# Remodelling a Minibinder Surface Against a Thioredoxin Family Protein

The target is a thioredoxin family protein from the Microgenomates group.

Target sequence: MTIQNKISNGVNKTQIQILYFPDCPIYKELEKLVQETIKELKIKASLELVNIQTKEDAEKYHFTGSPGLLINGKNIDSLAKDAPVVLRSCKIYRTEEGMKMMPTKKMVIEALLETRNKNKSVVKDCC

Starting binder sequence: SEERELLAILLFKYLYFYEKGREISVSIEPLEGTGYYDVVLEGRDKNGEPSFTMEVTLSKEYVEKIKDLLSEKKIDKIKKLYEELKNQ

In silico complex, binder last:
């Protein structure tokens, strides 16, 4: 029996990655927020913290500042793909609550629900 | 306002690293033709190597509130300004 058979037992797993560097410690608060949110929404997910130390790492993940949040490889900040790759830079988010050092819970919820809904073209059933 | 919130974030990071005993510097450069300034906070590790940056764009009005406080490292006044900005 393979590990895939046990882990993937009938469930598509959302891949979540938090991109960070250590001198921007707010990624720990983001990790907590994401863990709480996936539990509340009952989403099967993997969460990985990715320490961006080198220019090569930053280019690989298209790092635009710490913390970054990727859901199935897609950055929660829709403008990130057009932003320059940076190293050791702290990111500021424009949110519904104003300028913040990380995404809000509302932004995280909406991004996770958007990923779930891409497989459906009809009325959304969230429960 | 957005500028008030950006300045509050900048001062928070400044104080955070000040309290950790880290070497920090601030540079303020005009964005030619715009009436705005690029304000860059940079922290360094014990070896003098850059360890983080944070950059905000602020109008002259907001830059004037902080340039003397930061250059003279008037920490108590910086803390007071941060609390005022945070509570608005």
């Amino acid at each position: 029996m393979t590990i895939q058979n046990k882990i993937s037992n009938g469930v598509n797993k959302t891949q979540i990655q938090i991109l960070y560097f250590p001198d921007c410690p707010i990624y720990k608060e983001l990790e907590k927020l994401v863990q709480e949110t996936i539990k509340e929404l009952k989403i099967k997910a993997s969460l990985e913290l990715v320490n961006i130390q080198t220019k090569e790492d930053a280019e690989k993940y298209h790092f635009t500042g710490s913390p970054g949040l990727l859901i199935n490889g897609k950055n929660i900040d829709s403008l990130a793909k057009d932003a320059p790759v940076v190293l050791r830079s702290c990111k500021i988010y424009r949110t519904e609550e104003g300028m913040k050092m990380m995404p809000t819970k509302k932004m995280v919820i909406e991004a996770l629900l958007e990923t779930r809904n891409k497989n459906k073209s009809v009325v959304k059933d969230c429960c | 306002s957005e500028e008030r919130e950006l300045l509050a974030i900048l001062l928070f990071k400044y104080l955070y690293f000040y309290e950790k005993g880290r070497e920090i510097s601030v540079s303020i450069e005009p964005l030619e033709g715009t009436g705005y300034y690029d304000v860059v906070l940079e922290g360094r590790d014990k070896n003098g190597e850059p360890s983080f940056t944070m950059e905000v764009t602020l109008s002259k009005e907001y830059v004037e509130k902080i340039k003397d406080l930061l250059s003279e490292k008037k920490i108590d006044k910086i803390k007071k300004l941060y609390e005022e900005l945070k509570n608005q």

Every structure and every binding outcome described here is a computer estimate drawn from modelled complexes; none has been tested by experiment.

## Ser51→Tyr

Ser51 lies on the binder's third strand, where it forms a hydrogen bond with the target's Asp23. The substitution replaces this small polar side chain with a large aromatic one. The mutant comes out far behind the template in the prediction, so Ser51 stays. The model does not place the mutant reliably against the target, and its contacts cannot be read. Tyrosine's much greater size is a likely reason, if there is little room at this point.

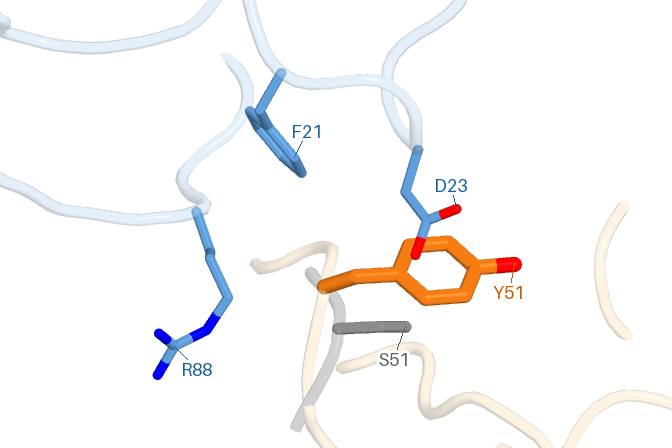
Close-up of Ser51→Tyr laid onto the earlier design's pose, with the old side chain gray, the new one orange and the target's Phe21, Asp23 and Arg88 blue. These views use one predicted model apiece and draw its polar contacts as dashes; the discussion ignores those that don't recur across predictions.

## Ser51→Val

The same serine, with its hydrogen bond to the target's Asp23, is now exchanged for valine, which is compact but nonpolar. This mutant is predicted to bind better, and Val51 enters the template. The new side chain itself makes only slight contact with the target's Phe21, Asp23 and Arg88. The clearer change is on helix 1, where the binder's Lys13 now rests against Cys90 and Met101 of the target. The contacts at position 51 do not explain the gain; the shift at Lys13 may contribute.

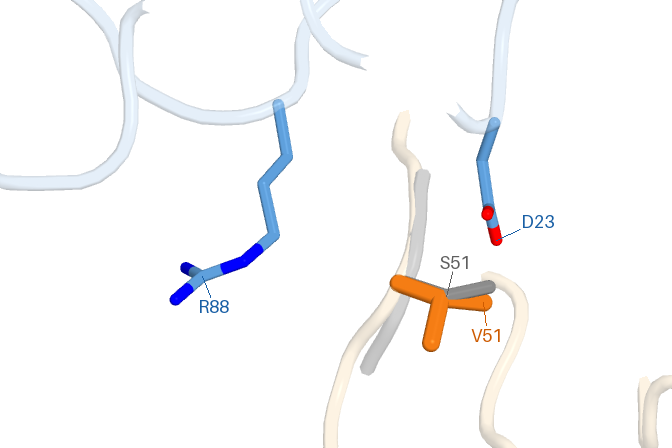
Close-up of Ser51→Val beside the target's Asp23 and Arg88.

## Glu2→Leu/Thr53→Leu

Glu2, on helix 1, forms a salt bridge with the target's Arg94 and lies against Met99. Thr53, on strand 3, pairs through its backbone with the backbones of the target's Arg88 and Cys90. Both become leucine in this mutant. Predicted affinity falls sharply, and the template is unchanged. No dependable placement emerges, so the new contacts are unknown. Leucine carries no charge to answer Arg94, which may matter, but the pair does not show which substitution does the harm.

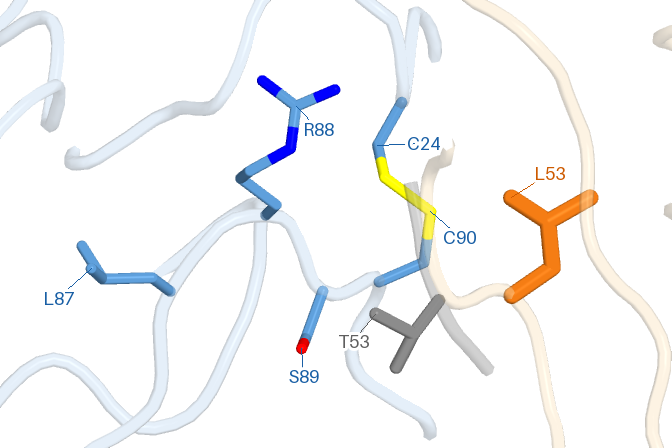
Close-up of Thr53→Leu with the target's Cys24, Leu87, Arg88, Ser89 and Cys90.

## Leu6→Asn/Tyr16→Leu/Arg22→Trp/Phe52→Leu

Four binder positions change together. On helix 1, Leu6 covers the target's Ile92 and Met99, and Tyr16 sits against Pro25. Arg22, in the following loop, forms a salt bridge with Asp23, while Phe52 on strand 3 meets Phe21. The predicted effect is strongly negative, and all four original residues remain in the template. The modelled complex is too uncertain to show what replaces these contacts. One plausible cost is the polar asparagine facing a nonpolar patch, though the blame cannot be divided among the four.

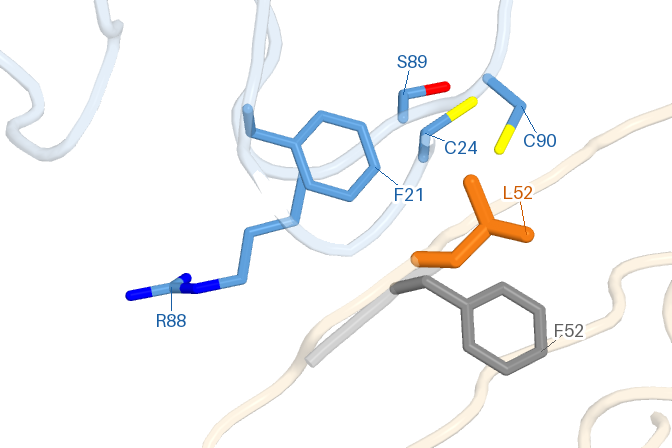
Close-up of Phe52→Leu laid onto the earlier design's pose, with the target's Phe21, Cys24, Arg88, Ser89 and Cys90.

## Lys13→Ile

In the template, Lys13 on helix 1 lies against the target's Cys90 and Met101. The substitution trades its long, charged side chain for a branched, nonpolar one. The mutant comes out far ahead in the prediction, and Ile13 is carried forward. It keeps both contacts and adds the target's Pro25. Nearby, Phe12 also reaches Pro25, and Phe17 gains contact with Phe21 and Pro25. A nonpolar side chain probably suits these neighbours better than a charged one.

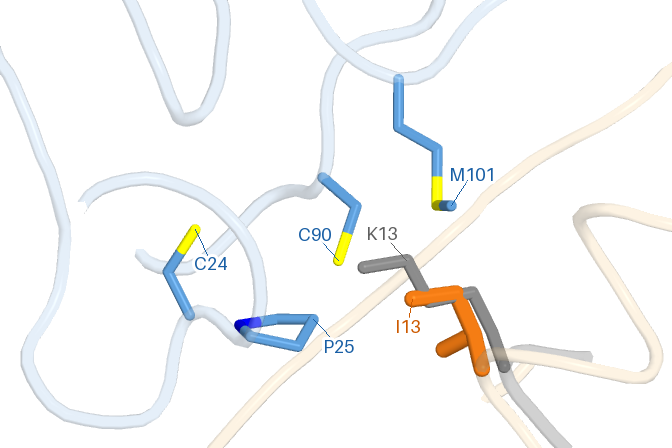
Close-up of Lys13→Ile with the target's Cys24, Pro25, Cys90 and Met101.

## Val51→Ser

This mutant restores serine at position 51 in a template that now has Ile13. Val51 makes only light contact with the target's Phe21, Asp23 and Arg88. Predicted affinity is roughly unchanged, and valine is kept. Ser51 touches the same three residues just as lightly. Elsewhere, the binder's Lys20 gains contact with Asp23 while Phe17 loses Pro25. With so little contact at this site, the choice between two small side chains may simply carry little weight here.

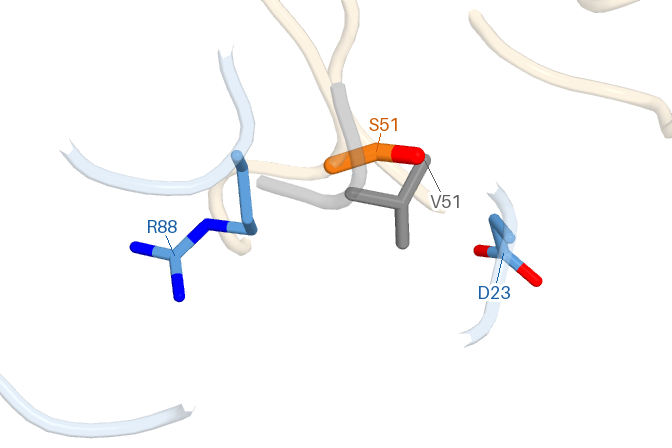
Close-up of Val51→Ser beside the target's Asp23 and Arg88.

## Met54→Trp

Met54, on strand 3, rests against the target's Cys90 and Ile92. Tryptophan offers a much larger, aromatic surface at the same place. The mutant is predicted to bind far worse, so Met54 remains. Yet Trp54 keeps both contacts and adds a hydrogen bond from its side chain to the backbone of Cys90. The losses lie nearby: Thr53 gives up its backbone pairing with Cys90, bonding to Ser89 instead, and Ile13 leaves Pro25. Tryptophan's bulk may disturb the surrounding fit, despite its own added bond.

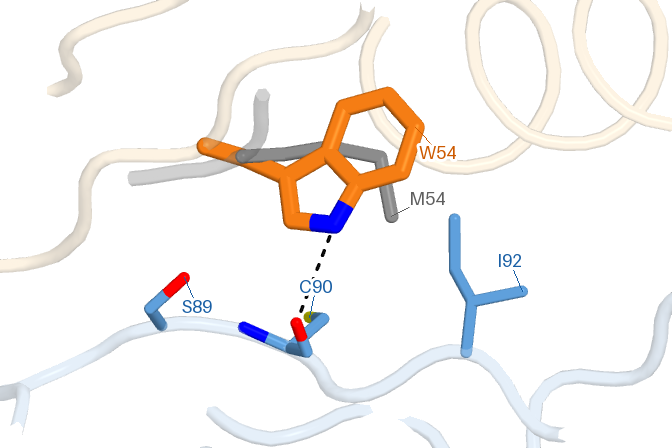
Close-up of Met54→Trp with the target's Ser89, Cys90 and Ile92.

## Phe52→Met

Phe52, on strand 3, has the target's Phe21 as its neighbour. Methionine is also nonpolar, but flexible and without a ring. The mutant comes out level with the template, and phenylalanine stays for now. Met52 touches Phe21, Pro25 and Cys90, and Val51 settles more firmly against Asp23. In exchange, Ile13 loses Pro25 and Cys90, and Phe17 loses Phe21. These gains and losses may offset one another.

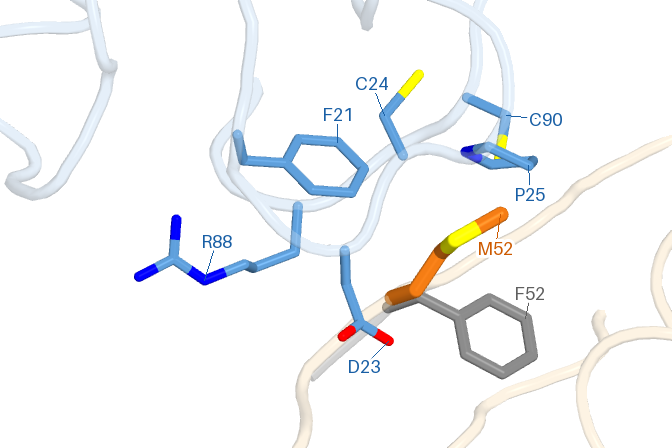
Close-up of Phe52→Met with the target's Phe21, Asp23, Cys24, Pro25, Arg88 and Cys90.

## Glu5→Asp/Met54→Leu

Glu5, on helix 1, makes a side-chain hydrogen bond to the backbone of the target's Met99 and also lies against that residue. Met54 contacts Cys90 and Ile92. The first substitution shortens an acidic side chain; the second keeps a nonpolar one of moderate size. Together they come out ahead in the prediction, and both join the template. Asp5 and Leu54 reproduce the contacts of the residues they replace, so the contact pattern does not explain the gain, nor does the pair show which substitution supplies it.

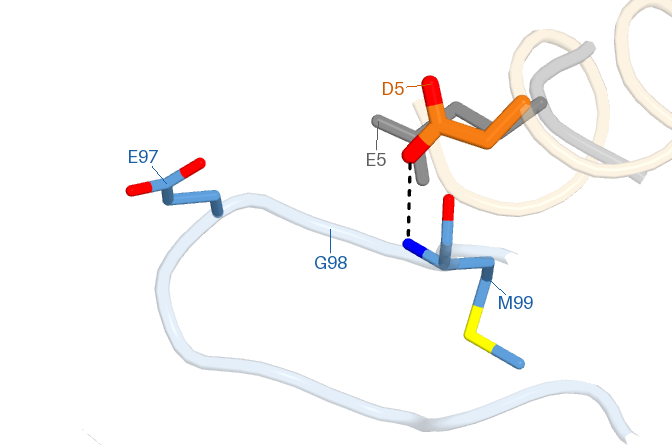
Close-up of Glu5→Asp with the target's Glu97, Gly98 and Met99.

## Ile13→Leu/Thr53→Glu

Ile13 touches the target's Pro25, Cys90 and Met101, while Thr53 pairs backbone to backbone with Arg88 and Cys90. Here one nonpolar side chain replaces another, and an acidic one replaces threonine. The predicted effect is close to neutral, and neither substitution is adopted. Leu13 holds the same three contacts, and Glu53 retains the backbone pairing. Phe17 loses Phe21, however, and Pro50 loses both its backbone hydrogen bond and its contact with Arg88. The similar nonpolar character of leucine and isoleucine may help explain the small effect.

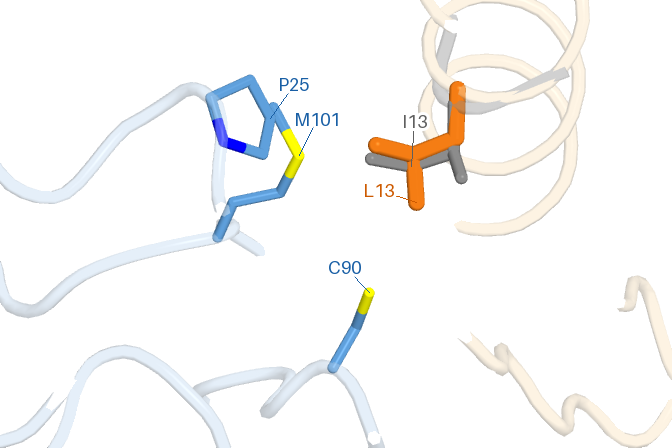
Close-up of Ile13→Leu with the target's Pro25, Cys90 and Met101.

## Glu2→Ser/Ile9→Leu/Ile13→Gln/Pro50→Gln

Glu2 bridges to the target's Arg94 and touches Met99. Ile9 lies among Ile92, Met99, Lys100 and Met101, and Ile13 among Pro25, Cys90 and Met101. Pro50, in the loop before strand 3, contacts Arg88 and makes a backbone hydrogen bond to it. With all four replaced, the mutant falls far behind in the prediction, and the template stands. Its position on the target is unresolved. Glutamine's polar side chain is a poor match for the nonpolar surroundings of position 13, a possible factor that this group cannot isolate.

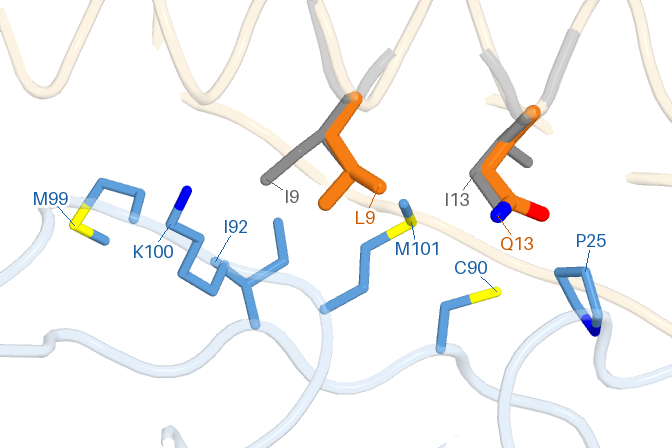
Close-up of Ile9→Leu and Ile13→Gln laid onto the earlier design's pose, with the target's Pro25, Cys90, Ile92, Met99, Lys100 and Met101.

## Thr53→Glu

This mutant tests glutamate at position 53 alone. Thr53 contributes backbone pairing with the target's Arg88 and Cys90. Predicted affinity barely moves, and threonine is retained. Glu53 preserves the pairing and adds a hydrogen bond to Ser89, while Pro50 loses its contact with Arg88. Because the backbone does the same work in both versions, the side chain may have limited influence.

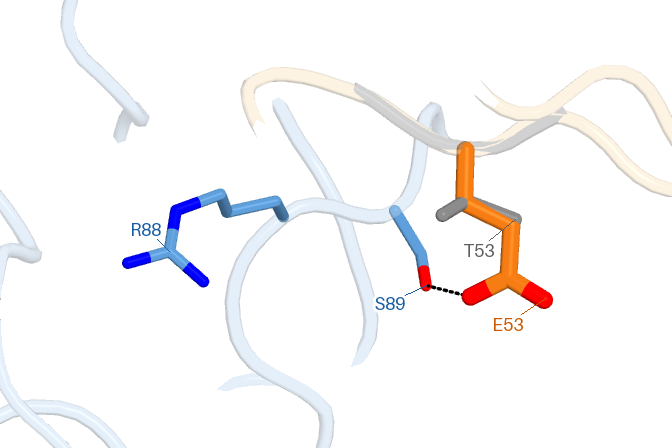
Close-up of Thr53→Glu beside the target's Arg88 and Ser89.

## Glu2→Gln/Tyr16→Phe/Lys20→Gly/Pro50→Asp

Glu2 again supplies the salt bridge to the target's Arg94, and Tyr16 contacts Pro25. Lys20, near the end of helix 1, lies against Asp23, while Pro50 touches and hydrogen-bonds to Arg88. The four substitutions together are predicted to weaken binding greatly, and none is kept. The model offers no trustworthy view of the altered interface. Glutamine resembles glutamate in size but has no charge with which to hold Arg94; that loss may contribute, alongside three other changes.

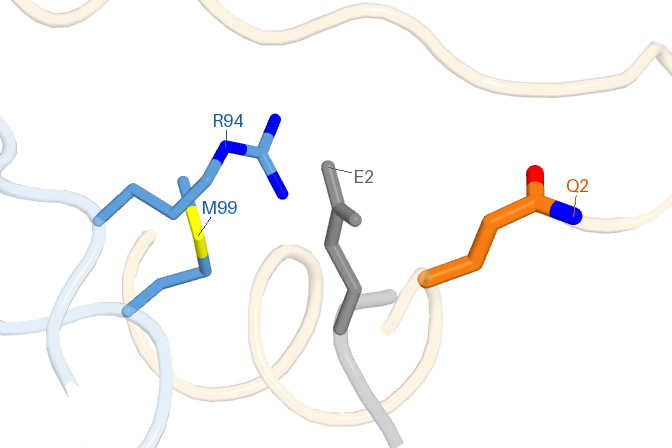
Close-up of Glu2→Gln laid onto the earlier design's pose, with the target's Arg94 and Met99.

## Gly35→Ser/Thr53→Ile

Gly35 sits in a binder loop with no lasting contact to the target. Thr53 pairs through its backbone with Arg88 and Cys90. The mutant comes out about even with the template, which keeps both original residues. Ser35 still has no steady partner, and Ile53 maintains the pairing. Phe17 loses Phe21, and Pro50 loses its contact and hydrogen bond with Arg88. The preserved backbone pairing may again limit the effect of a new side chain at position 53.

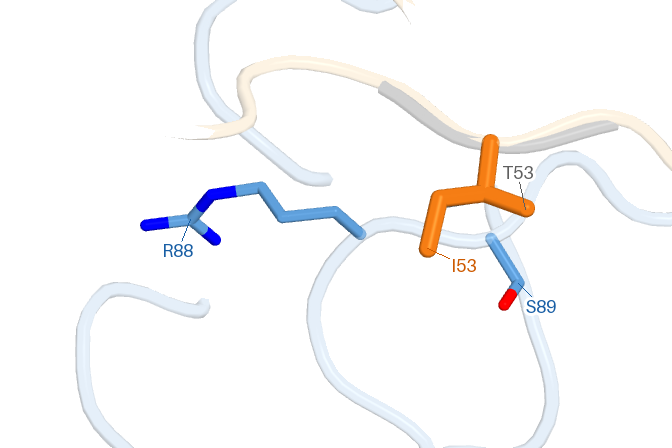
Close-up of Thr53→Ile beside the target's Arg88 and Ser89.

## Phe17→Tyr/Pro50→Leu/Phe52→Met/Thr53→Glu

Phe17, on helix 1, touches the target's Phe21, Asp23 and Pro25. Pro50 contacts and hydrogen-bonds to Arg88, Phe52 meets Phe21, and Thr53 pairs with Arg88 and Cys90. The combined mutant is predicted to bind better, and all four substitutions enter the template. Tyr17 stays against Asp23 and Pro25 and adds a side-chain hydrogen bond to the backbone of Asp23. Leu50 keeps contact with Arg88 but not the hydrogen bond, Met52 meets Cys90, and Glu53 keeps its pairing while bonding to Ser89. Tyrosine's added hydroxyl may help, but the gain belongs to the group: Met52 and Glu53 were each neutral alone in earlier templates.

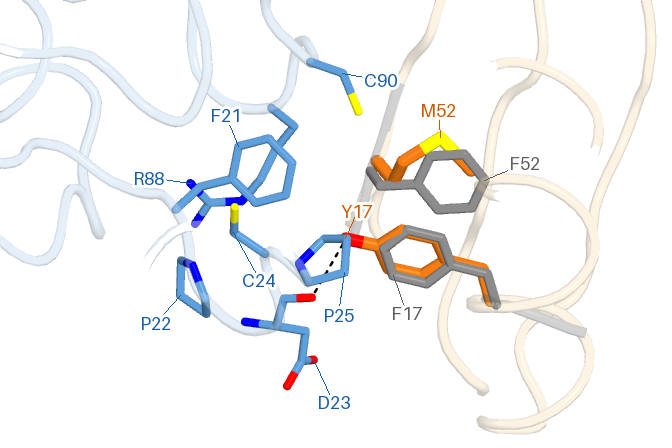
Close-up of Phe17→Tyr and Phe52→Met with the target's Phe21, Pro22, Asp23, Cys24, Pro25, Arg88 and Cys90.

## Tyr16→Phe/Tyr17→Arg

In the current template, both tyrosines make side-chain hydrogen bonds to the backbone of the target's Asp23, and both touch Pro25; Tyr17 also lies against Asp23. One substitution removes a hydroxyl, and the other replaces an aromatic ring with a positive charge. The mutant comes out far behind in the prediction, leaving both tyrosines in place. Its contacts cannot be assigned with confidence. Phenylalanine cannot make Tyr16's side-chain hydrogen bond, which may be part of the cost, but the separate effects remain unknown.

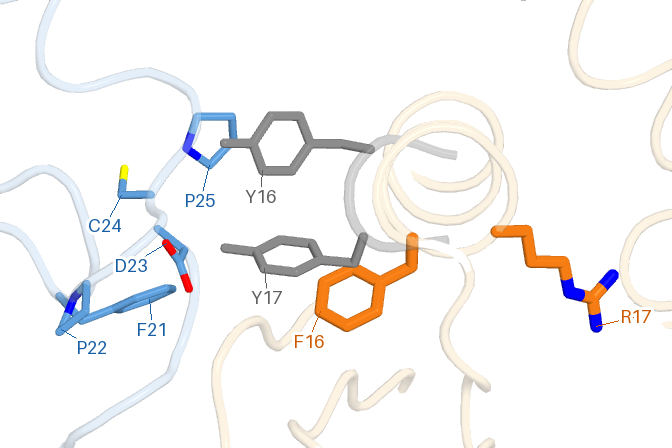
Close-up of Tyr16→Phe and Tyr17→Arg laid onto the earlier design's pose, with the target's Phe21, Pro22, Asp23, Cys24 and Pro25.

## Glu53→Leu

Glu53 pairs through its backbone with the target's Arg88 and Cys90 and hydrogen-bonds to Ser89. Leucine removes the charge. Predicted affinity stays about the same, and glutamate is kept. Leu53 preserves the backbone pairing and replaces the bond to Ser89 with nonpolar contact. The shared pairing is a likely reason that such different side chains score so similarly in the modelled interface.

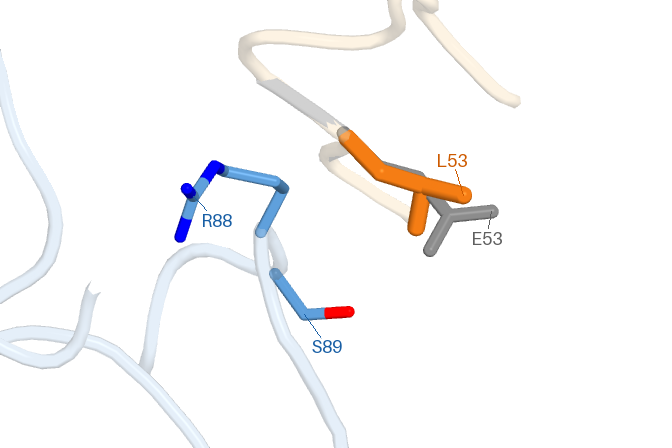
Close-up of Glu53→Leu beside the target's Arg88 and Ser89.

## Leu6→Trp/Tyr16→Ile/Arg22→Leu/Leu54→Ile

Leu6 contacts the target's Ile92 and Met99, and Tyr16 touches Pro25 and hydrogen-bonds to the backbone of Asp23. Arg22 forms its salt bridge with Asp23, while Leu54 lies against Cys90 and Ile92. Replacing all four has a strongly negative predicted effect, and the template does not change. The model leaves the new interface undefined. Leu22 cannot form a salt bridge with Asp23, one possible cost among several that this mutant leaves entangled.

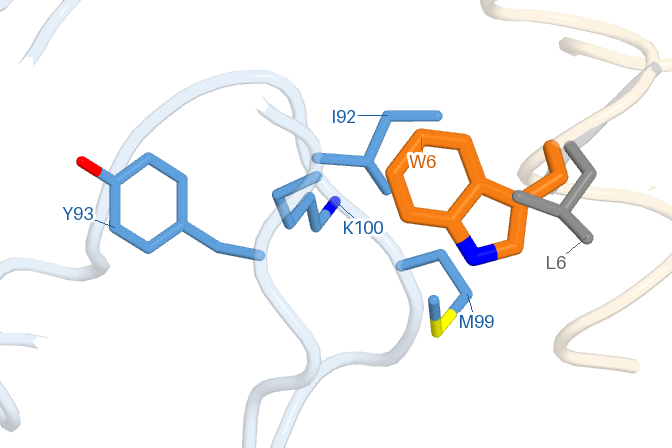
Close-up of Leu6→Trp laid onto the earlier design's pose, with the target's Ile92, Tyr93, Met99 and Lys100.

## The resulting design

The best design overall is the template formed when Tyr17, Leu50, Met52 and Glu53 were added to Asp5, Ile13, Val51 and Leu54. It is predicted to bind far better than the starting design.

Final binder sequence: SEERDLLAILLFIYLYYYEKGREISVSIEPLEGTGYYDVVLEGRDKNGELVMELEVTLSKEYVEKIKDLLSEKKIDKIKKLYEELKNQ

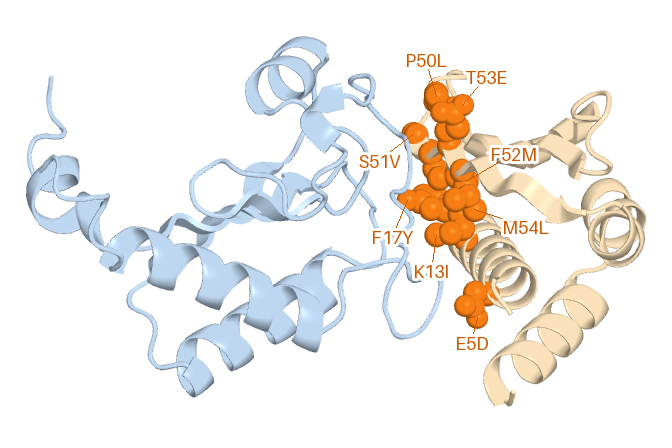
The whole final complex, with the target pale blue, the binder pale orange and the side chains that differ from the start shown as orange spheres.

## What this target wants from a binder

The predictions favor a helix with a nonpolar face. Binder positions 6, 9, 12 and 13 cover a surface that includes the target's Pro25, Cys90, Ile92, Met99 and Met101. Position 13 gives the clearest lesson: isoleucine is far better than lysine in a single substitution, and leucine appears comparable. Glutamine there occurs only in a group that fares badly, so its own cost is unproven.

Around this face, the modelled interface uses matched charges. Glu2 meets Arg94, while Lys20 and Arg22 meet Asp23. Keeping these charges is the cautious choice, since each mutant that removes one falls far behind, though always with other changes. An acidic residue at position 5 can hold the backbone of Met99. Tyrosines at positions 16 and 17 combine ring contact with hydrogen bonds to the backbone of Asp23; their replacements do poorly only in groups.

On strand 3, position 53 works mainly through its backbone. Threonine, glutamate and leucine perform similarly there, and isoleucine seems to as well. Position 51 favors a small side chain and disfavors tyrosine. Position 52 accepts phenylalanine or methionine. Position 54 suits methionine or leucine, whereas tryptophan is strongly disfavored even though it gains a hydrogen bond. The value of leucine at position 50 remains unresolved, because it was tested only in company.

Overall, the predictions favor nonpolar side chains at the centre, matching charges at the edges and modest size along the strand. They advise against placing charge at position 13 or large aromatic rings at positions 51 and 54.